An aspartate lay on a strand of the target, a cohesin domain-containing protein from the Bacteroidota/Chlorobiota group, with aliphatic side chains and scattered charges around it. A nanobody was modelled against this surface. Every structure, and every gain, loss or tie described here, was a computational estimate rather than a measurement.

Target sequence: MSQRKTYRYKNLSVAVQDNEDVTFTVDFISDVNTSYTLVDIPGNNDPEIDDEGSALLGKGSDLRSEKTIVVCDVDNLADQEDRITINFLVNGEVIVPFDKPKSEEPRPIIVLKIKFPEP

Starting nanobody: DVQLVESGGGLVQAGGSLRVSCAASGRSFDYYTFGWFRQAPGKEREFVAAISGSGGSTYYADSVKGRFTISRDSAKNTVYLQMNSLKPEDTAVYYCAADYYIPISSYGRPSQYDYWGQGTQVTVSS

Predicted complex (target, then binder):
């Protein structure tokens, strides 16, 4: 079986205050049956999101030492959909407006590499 | 993020076998592409072998095909490099590297890997 296509966004940067709670959100515009998102943050606690929703990553000060890595595994999109449209957000702001034809890859893997510098 | 720790290096006679291991920390083991690279003194770092995360696809440098086998054990979060029919020219420090979902055309490119181990010395005597 050929590898599933991976879409990589390596140069994302979102300024956050030291004491600011940082929340990451996966918002499916397309109807999805099954997806899974892992967020690999600095340290040992890696939040997970089933299908869509939000995860608290921590305080801004805790996220500066290394990039935060998001892996969104879209396993099963609803049959009627012909595009895969997903907003990835930090604290309510869209950082990646993902929008690709299902025909290009019906089961994409989406990788984000995010820095959280001081403002 | 992932920490990678190699082990199993040592001294071996030409024609012998050795297995080096790469233990990976973290929960995302199945999402990593792992690569083995090696560097002999005075030479550039050289690709040896790579294995994909979920699919287990493998790719080998021509110089090691048929002699080396890369494998993974998800239960132990460990990647192995079995080295058979060793030659003196296989003498090098062997490095484990990883990153999320590296495309197969890029497996051999060190710049595609953000995470590296400290290396383990393999010495093959004549």
């Amino acid at each position: 079986m050929s590898q599933r296509k991976t879409y990589r966004y390596k140069n994302l940067s979102v300024a956050v205050q030291d004491n600011e709670d940082v929340t990451f959100t996966v918002d499916f515009i397309s109807d999805v049956n099954t997806s899974y998102t892992l967020v690999d943050i600095p340290g040992n606690n890696d939040p997970e999101i089933d299908d869509e929703g939000s995860a608290l990553l921590g305080k801004g000060s805790d996220l500066r030492s290394e990039k935060t890595i998001v892996v969104c595994d879209v396993d099963n999109l609803a049959d009627q959909e012909d595009r895969i449209t997903i907003n990835f957000l930090v604290n309510g702001e869209v950082i990646v407006p993902f929008d690709k034809p299902k025909s290009e890859e019906p089961r994409p893997i989406i990788v984000l590499k995010i820095k959280f510098p001081e403002p | 993020d992932v920490q990678l720790v190699e082990s199993g290096g040592g001294l071996v006679q030409a024609g012998g076998s050795l297995r080096v291991s790469c233990a990976a920390s973290g929960r995302s083991f199945d999402y990593y592409t792992f690569g083995w690279f090696r560097q002999a003194p005075g030479k550039e770092r050289e690709f040896v072998a790579a294995i994909s995360g979920s699919g287990g696809s493998t790719y080998y440098a021509d110089s090691v095909k048929g002699r080396f086998t890369i494998s993974r054990d998800s239960a132990k979060n460990t990647v192995y490099l079995q080295m058979n029919s060793l030659k003196p020219e296989d003498t090098a420090v062997y490095y484990c590297a990883a990153d999320y979902y590296i495309p197969i055309s890029s497996y051999g490119r060190p710049s595609q890997y953000d995470y590296w181990g400290q290396g383990t010395q393999v010495t093959v005597s004549s």

Numbering is sequential along each chain, not by an antibody scheme. That aspartate, the target's Asp40, hydrogen-bonded to the binder's Asp1, Tyr32 and Tyr100. Each mutant was compared with the template, meaning the best design so far. Edited residues always belong to the binder, and the partners they touch to the target.

The first mutant combined Arg27Lys in CDR1 with Asp99Gln in CDR3. Arg27 had formed a salt bridge with Glu48 and hydrogen-bonded to the backbone of Asp46, while Asp99 paired with Arg8 and Lys113. In silico, the edits lowered affinity, and the template stayed. No reliable pose emerged. Glutamine lacks the charge for a salt bridge, and lysine offers fewer hydrogen bonds than arginine, so either could have been responsible.

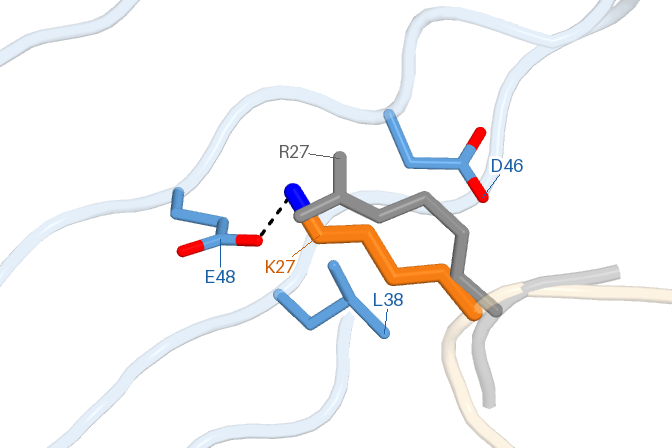
Arg27Lys near the target's Leu38, Asp46 and Glu48, with the old side chain gray, the new one orange and target residues blue. Each close-up shows one of several predicted models, with close polar atoms joined by dashes; a bond that most other predictions lack is treated as absent in the text.

Tyr31Leu and Ile102Ser replaced a ring resting on Leu38 and a side chain grazing Gln3 and Arg8. The complex was predicted to be less stable. Its geometry was uncertain, but leucine may have covered the strand surface less well than a flat ring.

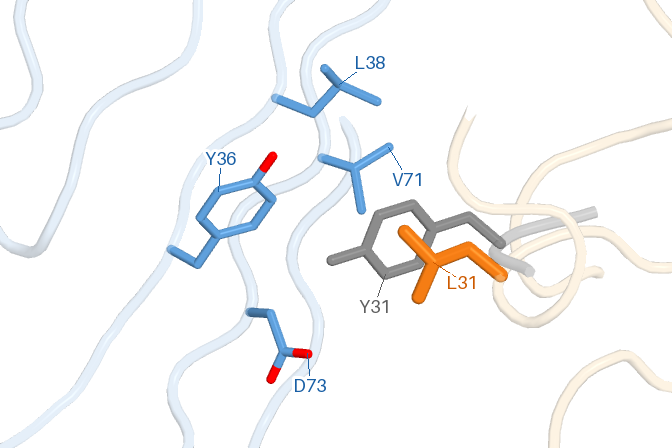
Tyr31Leu with the target's Tyr36, Leu38, Val71 and Asp73.

Tyr31Ile came with Asp114Glu and Tyr115Phe. Besides the ring on Leu38, these altered a salt bridge to Lys113 and a faint contact with Ile69. This binder was expected to bind more weakly, and could not be placed with confidence. Losing the ring was again a plausible cause, as was lengthening the acid at 114.

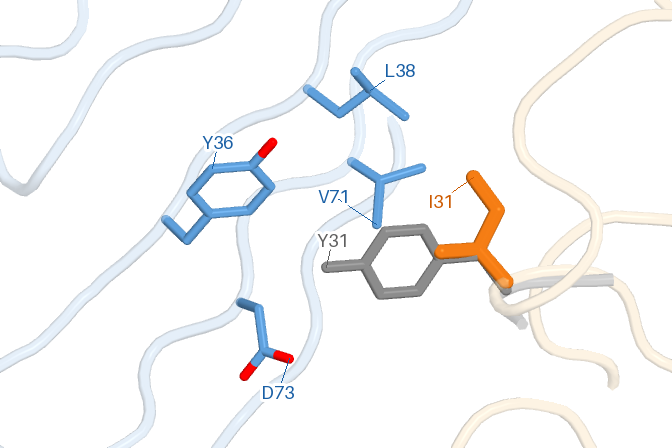
Tyr31Ile with the target's Tyr36, Leu38, Val71 and Asp73.

Asp114Asn and Tyr115Asn revisited the partners of Lys113 and Ile69. Predicted binding suffered. The pose was unresolved, though asparagine resembles aspartate without its charge, which suggested a cost for giving up the salt bridge.

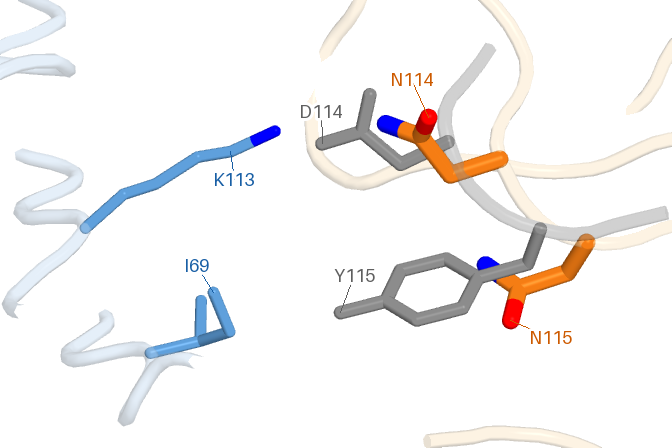
Asp114Asn and Tyr115Asn beside the target's Ile69 and Lys113.

Tyr31Phe, Ser52Ile and Tyr101Arg were tried together. Tyr31 lay on Leu38, Ser52 brushed Gln3, and Tyr101 covered Thr6, Val71, Ile109 and Val111. In terms of computed binding, this was a step backward, with no dependable structure. Arginine would have brought charge onto a largely nonpolar patch near the target's Arg8, making it the likeliest culprit.

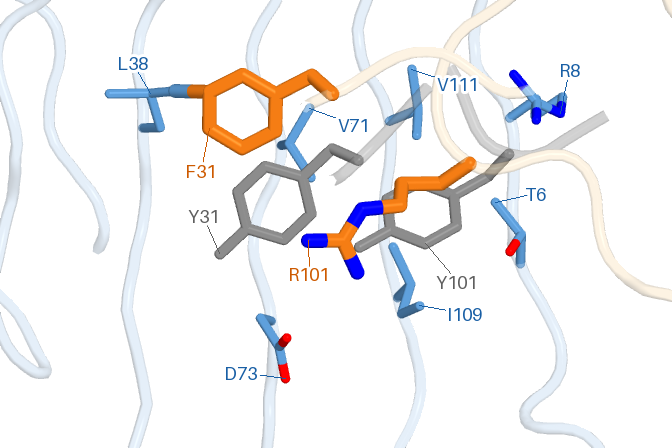
Tyr101Arg and Tyr31Phe among the target's Thr6, Arg8, Leu38, Val71, Ile109 and Val111.

Arg27Ile and Tyr107Leu changed the partner of Asp46 and Glu48 and a ring that only skimmed Gln3. In silico, affinity fell. The new contacts could not be read, but isoleucine has neither charge nor side-chain hydrogen bonds to offer an acidic patch.

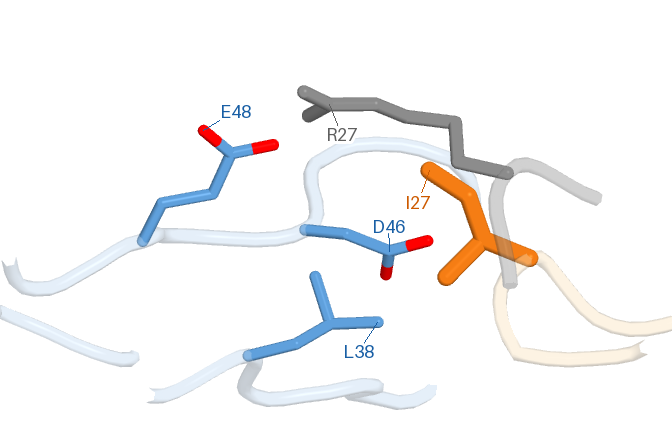
Arg27Ile with the target's Leu38, Asp46 and Glu48.

Tyr100Pro was paired with Ile104Arg. Tyr100 hydrogen-bonded to Asp40, bonded through its backbone to Arg8, and packed against Asp40, Ile69, Val71 and Val111. Ile104 hardly reached Gln3. The modelled complex was less stable and had no settled arrangement. Removing so well connected a tyrosine probably mattered most, and proline would also have constrained the backbone.

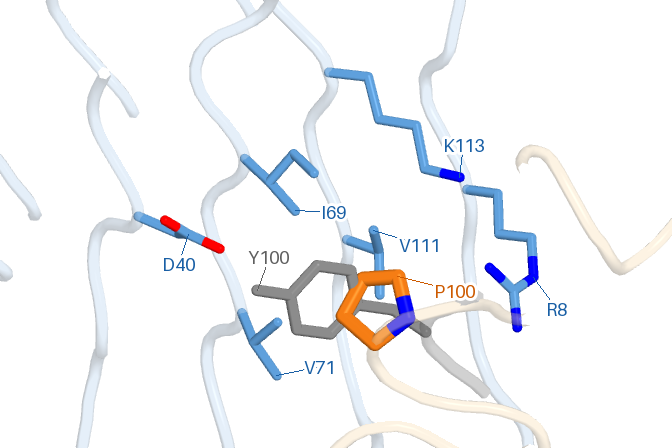
Tyr100Pro among the target's Arg8, Asp40, Ile69, Val71, Val111 and Lys113.

Arg27Tyr and Asp114Trp put aromatic rings in place of the charges facing Glu48 and Lys113. The binder was predicted to bind more weakly. Without a trustworthy pose, the simplest inference was that bulk did not substitute for two salt bridges.

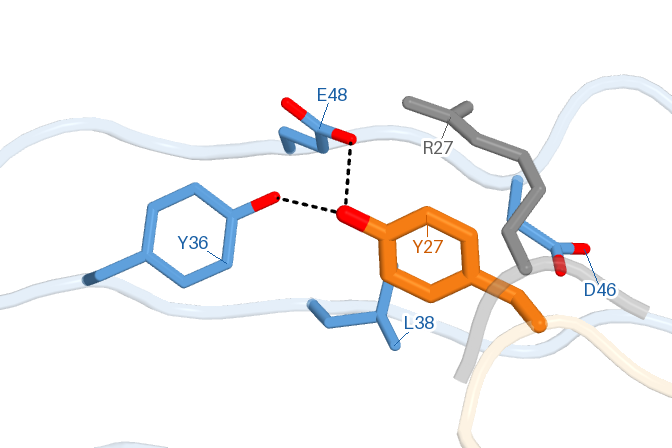
Arg27Tyr with the target's Tyr36, Leu38, Asp46 and Glu48.

Tyr31Phe and Tyr101Phe removed the hydroxyls from the ring on Leu38 and the ring over Thr6, Val71, Ile109 and Val111. Computed binding was essentially unaffected, and the template was retained. Although this pose was also doubtful, neither hydroxyl seemed essential at this stage. That pointed to Arg101 or Ile52 as the trouble in the earlier mutant containing Phe31.

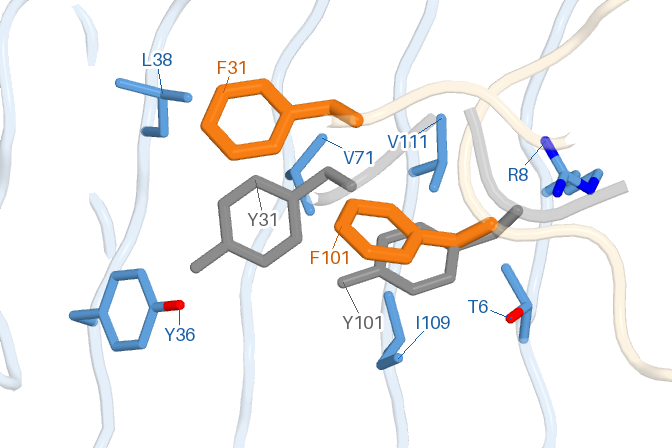
Tyr101Phe and Tyr31Phe with the target's Thr6, Arg8, Leu38, Val71, Ile109 and Val111.

Tyr32Leu and Tyr101Met replaced a hydrogen-bond partner of Asp40 and that same ring over the nonpolar patch. For predicted binding, this was an improvement, and the mutant became the template. Leu32 made no steady contact, while Met101 packed on Thr6, Ile109 and Val111. The binder's Tyr31 left Leu38 to pack and hydrogen-bond with Asp73, and Ser52 bonded to Gln3. Asp1 stopped packing on Glu66, as did Tyr100 on Asp40. The smaller side chains may have let the loops reseat, but neither edit was tested alone.

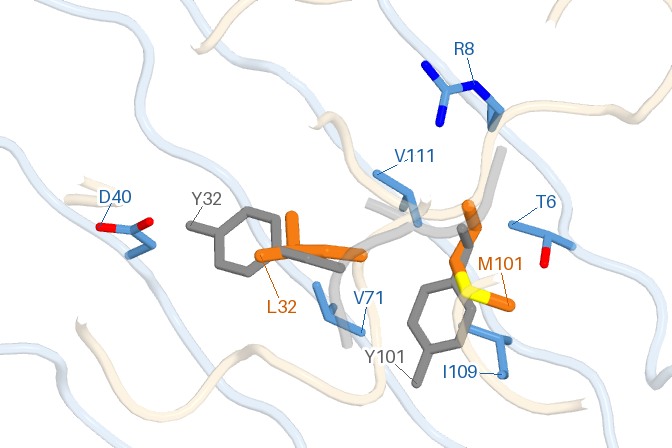
Tyr101Met and Tyr32Leu with the target's Thr6, Arg8, Asp40, Val71, Ile109 and Val111.

Asp99Thr, Tyr100Ala and Tyr115Pro followed. Asp99 paired with Lys113, Tyr100 linked Arg8 and Asp40 to the Ile69, Val71 and Val111 cluster, and Tyr115 grazed Ile69. In silico, affinity dropped sharply, and no convincing pose remained. Losing a salt bridge and the central ring together probably stripped the core of the interface.

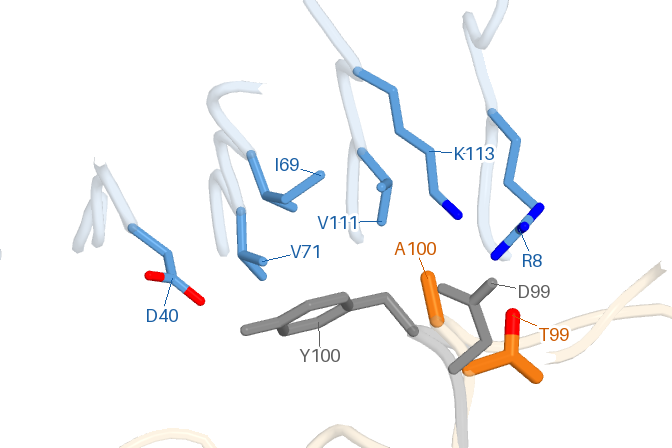
Tyr100Ala and Asp99Thr, laid onto the template's pose, near the target's Arg8, Asp40, Ile69, Val71, Val111 and Lys113.

Tyr31Pro and Ser57Asp altered a ring now packed on Val71 and bonded to Asp73, and a CDR2 serine bonded to Gln3. The complex was computed to be less stable. Its structure was unclear, but proline could supply neither the ring's broad surface nor its hydroxyl.

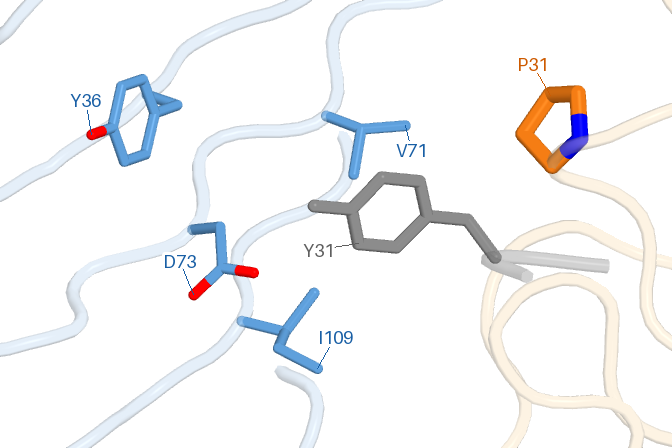
Tyr31Pro with the target's Tyr36, Val71, Asp73 and Ile109.

Arg27Tyr, Asp114Asn and Tyr115Asn returned on this template, at residues touching Glu48, Lys113 and, lightly, Ile69. Weaker binding was predicted, again without a firm pose. The two salt bridges apparently still mattered.

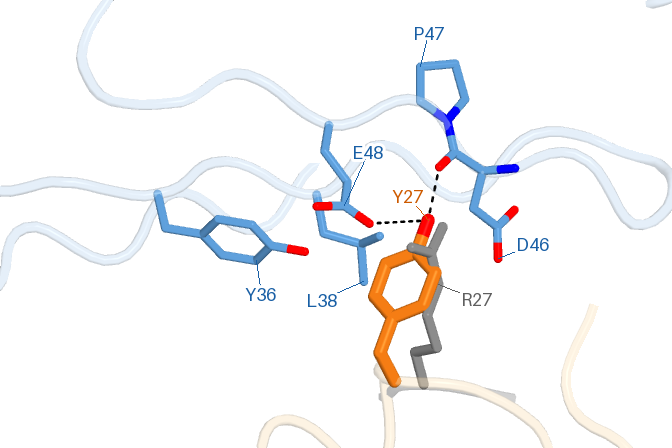
Arg27Tyr with the target's Tyr36, Leu38, Asp46, Pro47 and Glu48.

Ser54Leu and Gly55Asp changed CDR2 residues that had no steady partners. Modelled binding improved, and both edits entered the template. Leu54 just reached Arg4 and Ile109, and Asp55 just reached Gln3. The binder's Gln112 gained a hydrogen bond to Arg8, while Ser52 lost its bond to Gln3. Extending the rim of the interface may have helped, though such light contacts explained little.

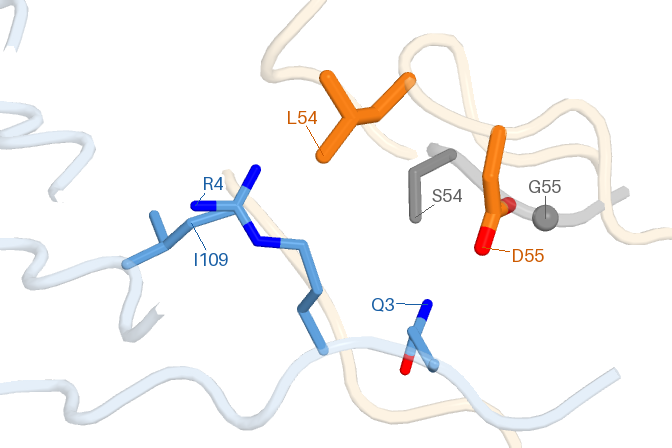
Ser54Leu and Gly55Asp near the target's Gln3, Arg4 and Ile109.

Ser28Gly, Ser106Pro and Gly108Pro edited a serine brushing Leu38 and two CDR3 residues without steady contacts. In terms of predicted binding, this was an advance, and all three were carried forward. Gly28 still only brushed Leu38, and neither proline held on to the target. Elsewhere, Arg27 packed on Leu38, Leu54 settled on Ile109, and Asp114 added a salt bridge to Lys67. Met101 lost Val111, and the binder's Tyr107 and Gln112 lost hydrogen bonds to Gln3 and Arg8, respectively. The effect was presumably indirect, perhaps through a stiffer CDR3.

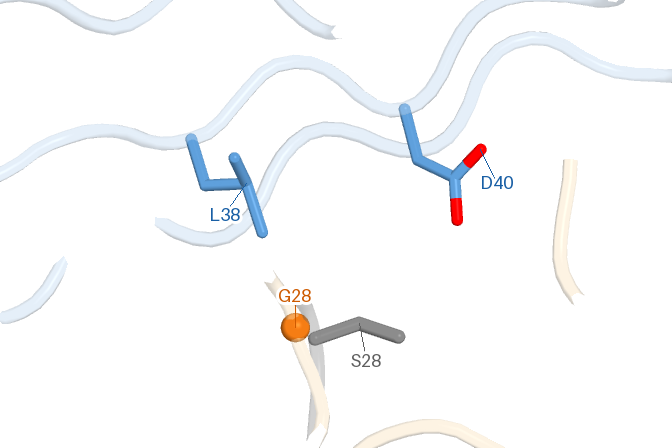
Ser28Gly near the target's Leu38 and Asp40.

Gly28Asp, Met101Leu and Ile102Phe replaced a glycine beside Leu38, the methionine on Thr6 and Ile109, and an isoleucine grazing Arg8. In silico, affinity fell steeply, and the template stood. Asp28 lay close to the like-charged Asp40. Leu101 kept Ile109 but lost Thr6, and Phe102 packed on Arg8. Hydrogen bonds from Asp1 to the Ile41 backbone and from Asp55 to Gln3 disappeared. Repulsion and leucine's shorter reach could both have contributed.

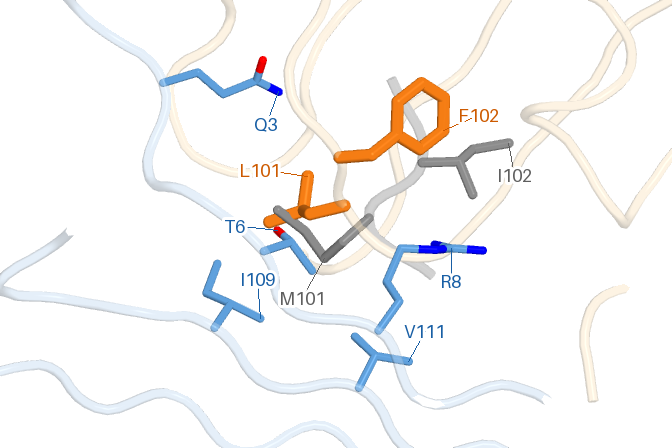
Met101Leu and Ile102Phe with the target's Gln3, Thr6, Arg8, Ile109 and Val111.

The best design carried Ser28Gly, Tyr32Leu, Ser54Leu, Gly55Asp, Tyr101Met, Ser106Pro and Gly108Pro. It was predicted to bind far better than the start, with a confidently modelled interface.

Final nanobody: DVQLVESGGGLVQAGGSLRVSCAASGRGFDYLTFGWFRQAPGKEREFVAAISGLDGSTYYADSVKGRFTISRDSAKNTVYLQMNSLKPEDTAVYYCAADYMIPISPYPRPSQYDYWGQGTQVTVSS

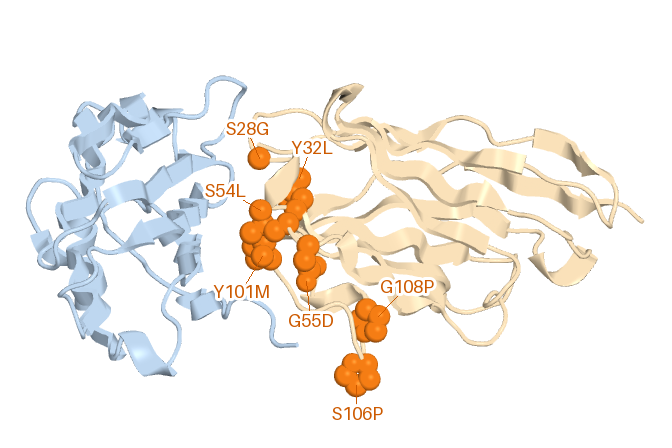
The whole final complex, with the target pale blue, the binder pale orange and side chains differing from the start as orange spheres.

The predictions favored a tyrosine at binder position 100, bonded to the target's Asp40 and Arg8 and packed on Ile69, Val71 and Val111. They favored a ring at 31, where tyrosine finally lay on Tyr36 and Val71 and bonded to Asp73, and a long, uncharged side chain such as methionine at 101 over Thr6 and Ile109. Complementary charges flanked this core: Arg27 against Glu48, Asp99 against Lys113, and Asp114 against both Lys67 and Lys113. At the rim, the binder's Leu54 covered Ile109, Asp55 and Ser57 bonded to Gln3, and the unedited Asp1 held the backbone from Asp40 to Gly43. Prolines away from the contact, at 106 and 108, were well tolerated.

Because edits always came in groups, the cautions remained inferences. The models argued against replacing those salt-bridging residues, even conservatively, removing the rings at 31 or 100, putting arginine or leucine at 101, and adding an acid at 28 beside the target's Asp40.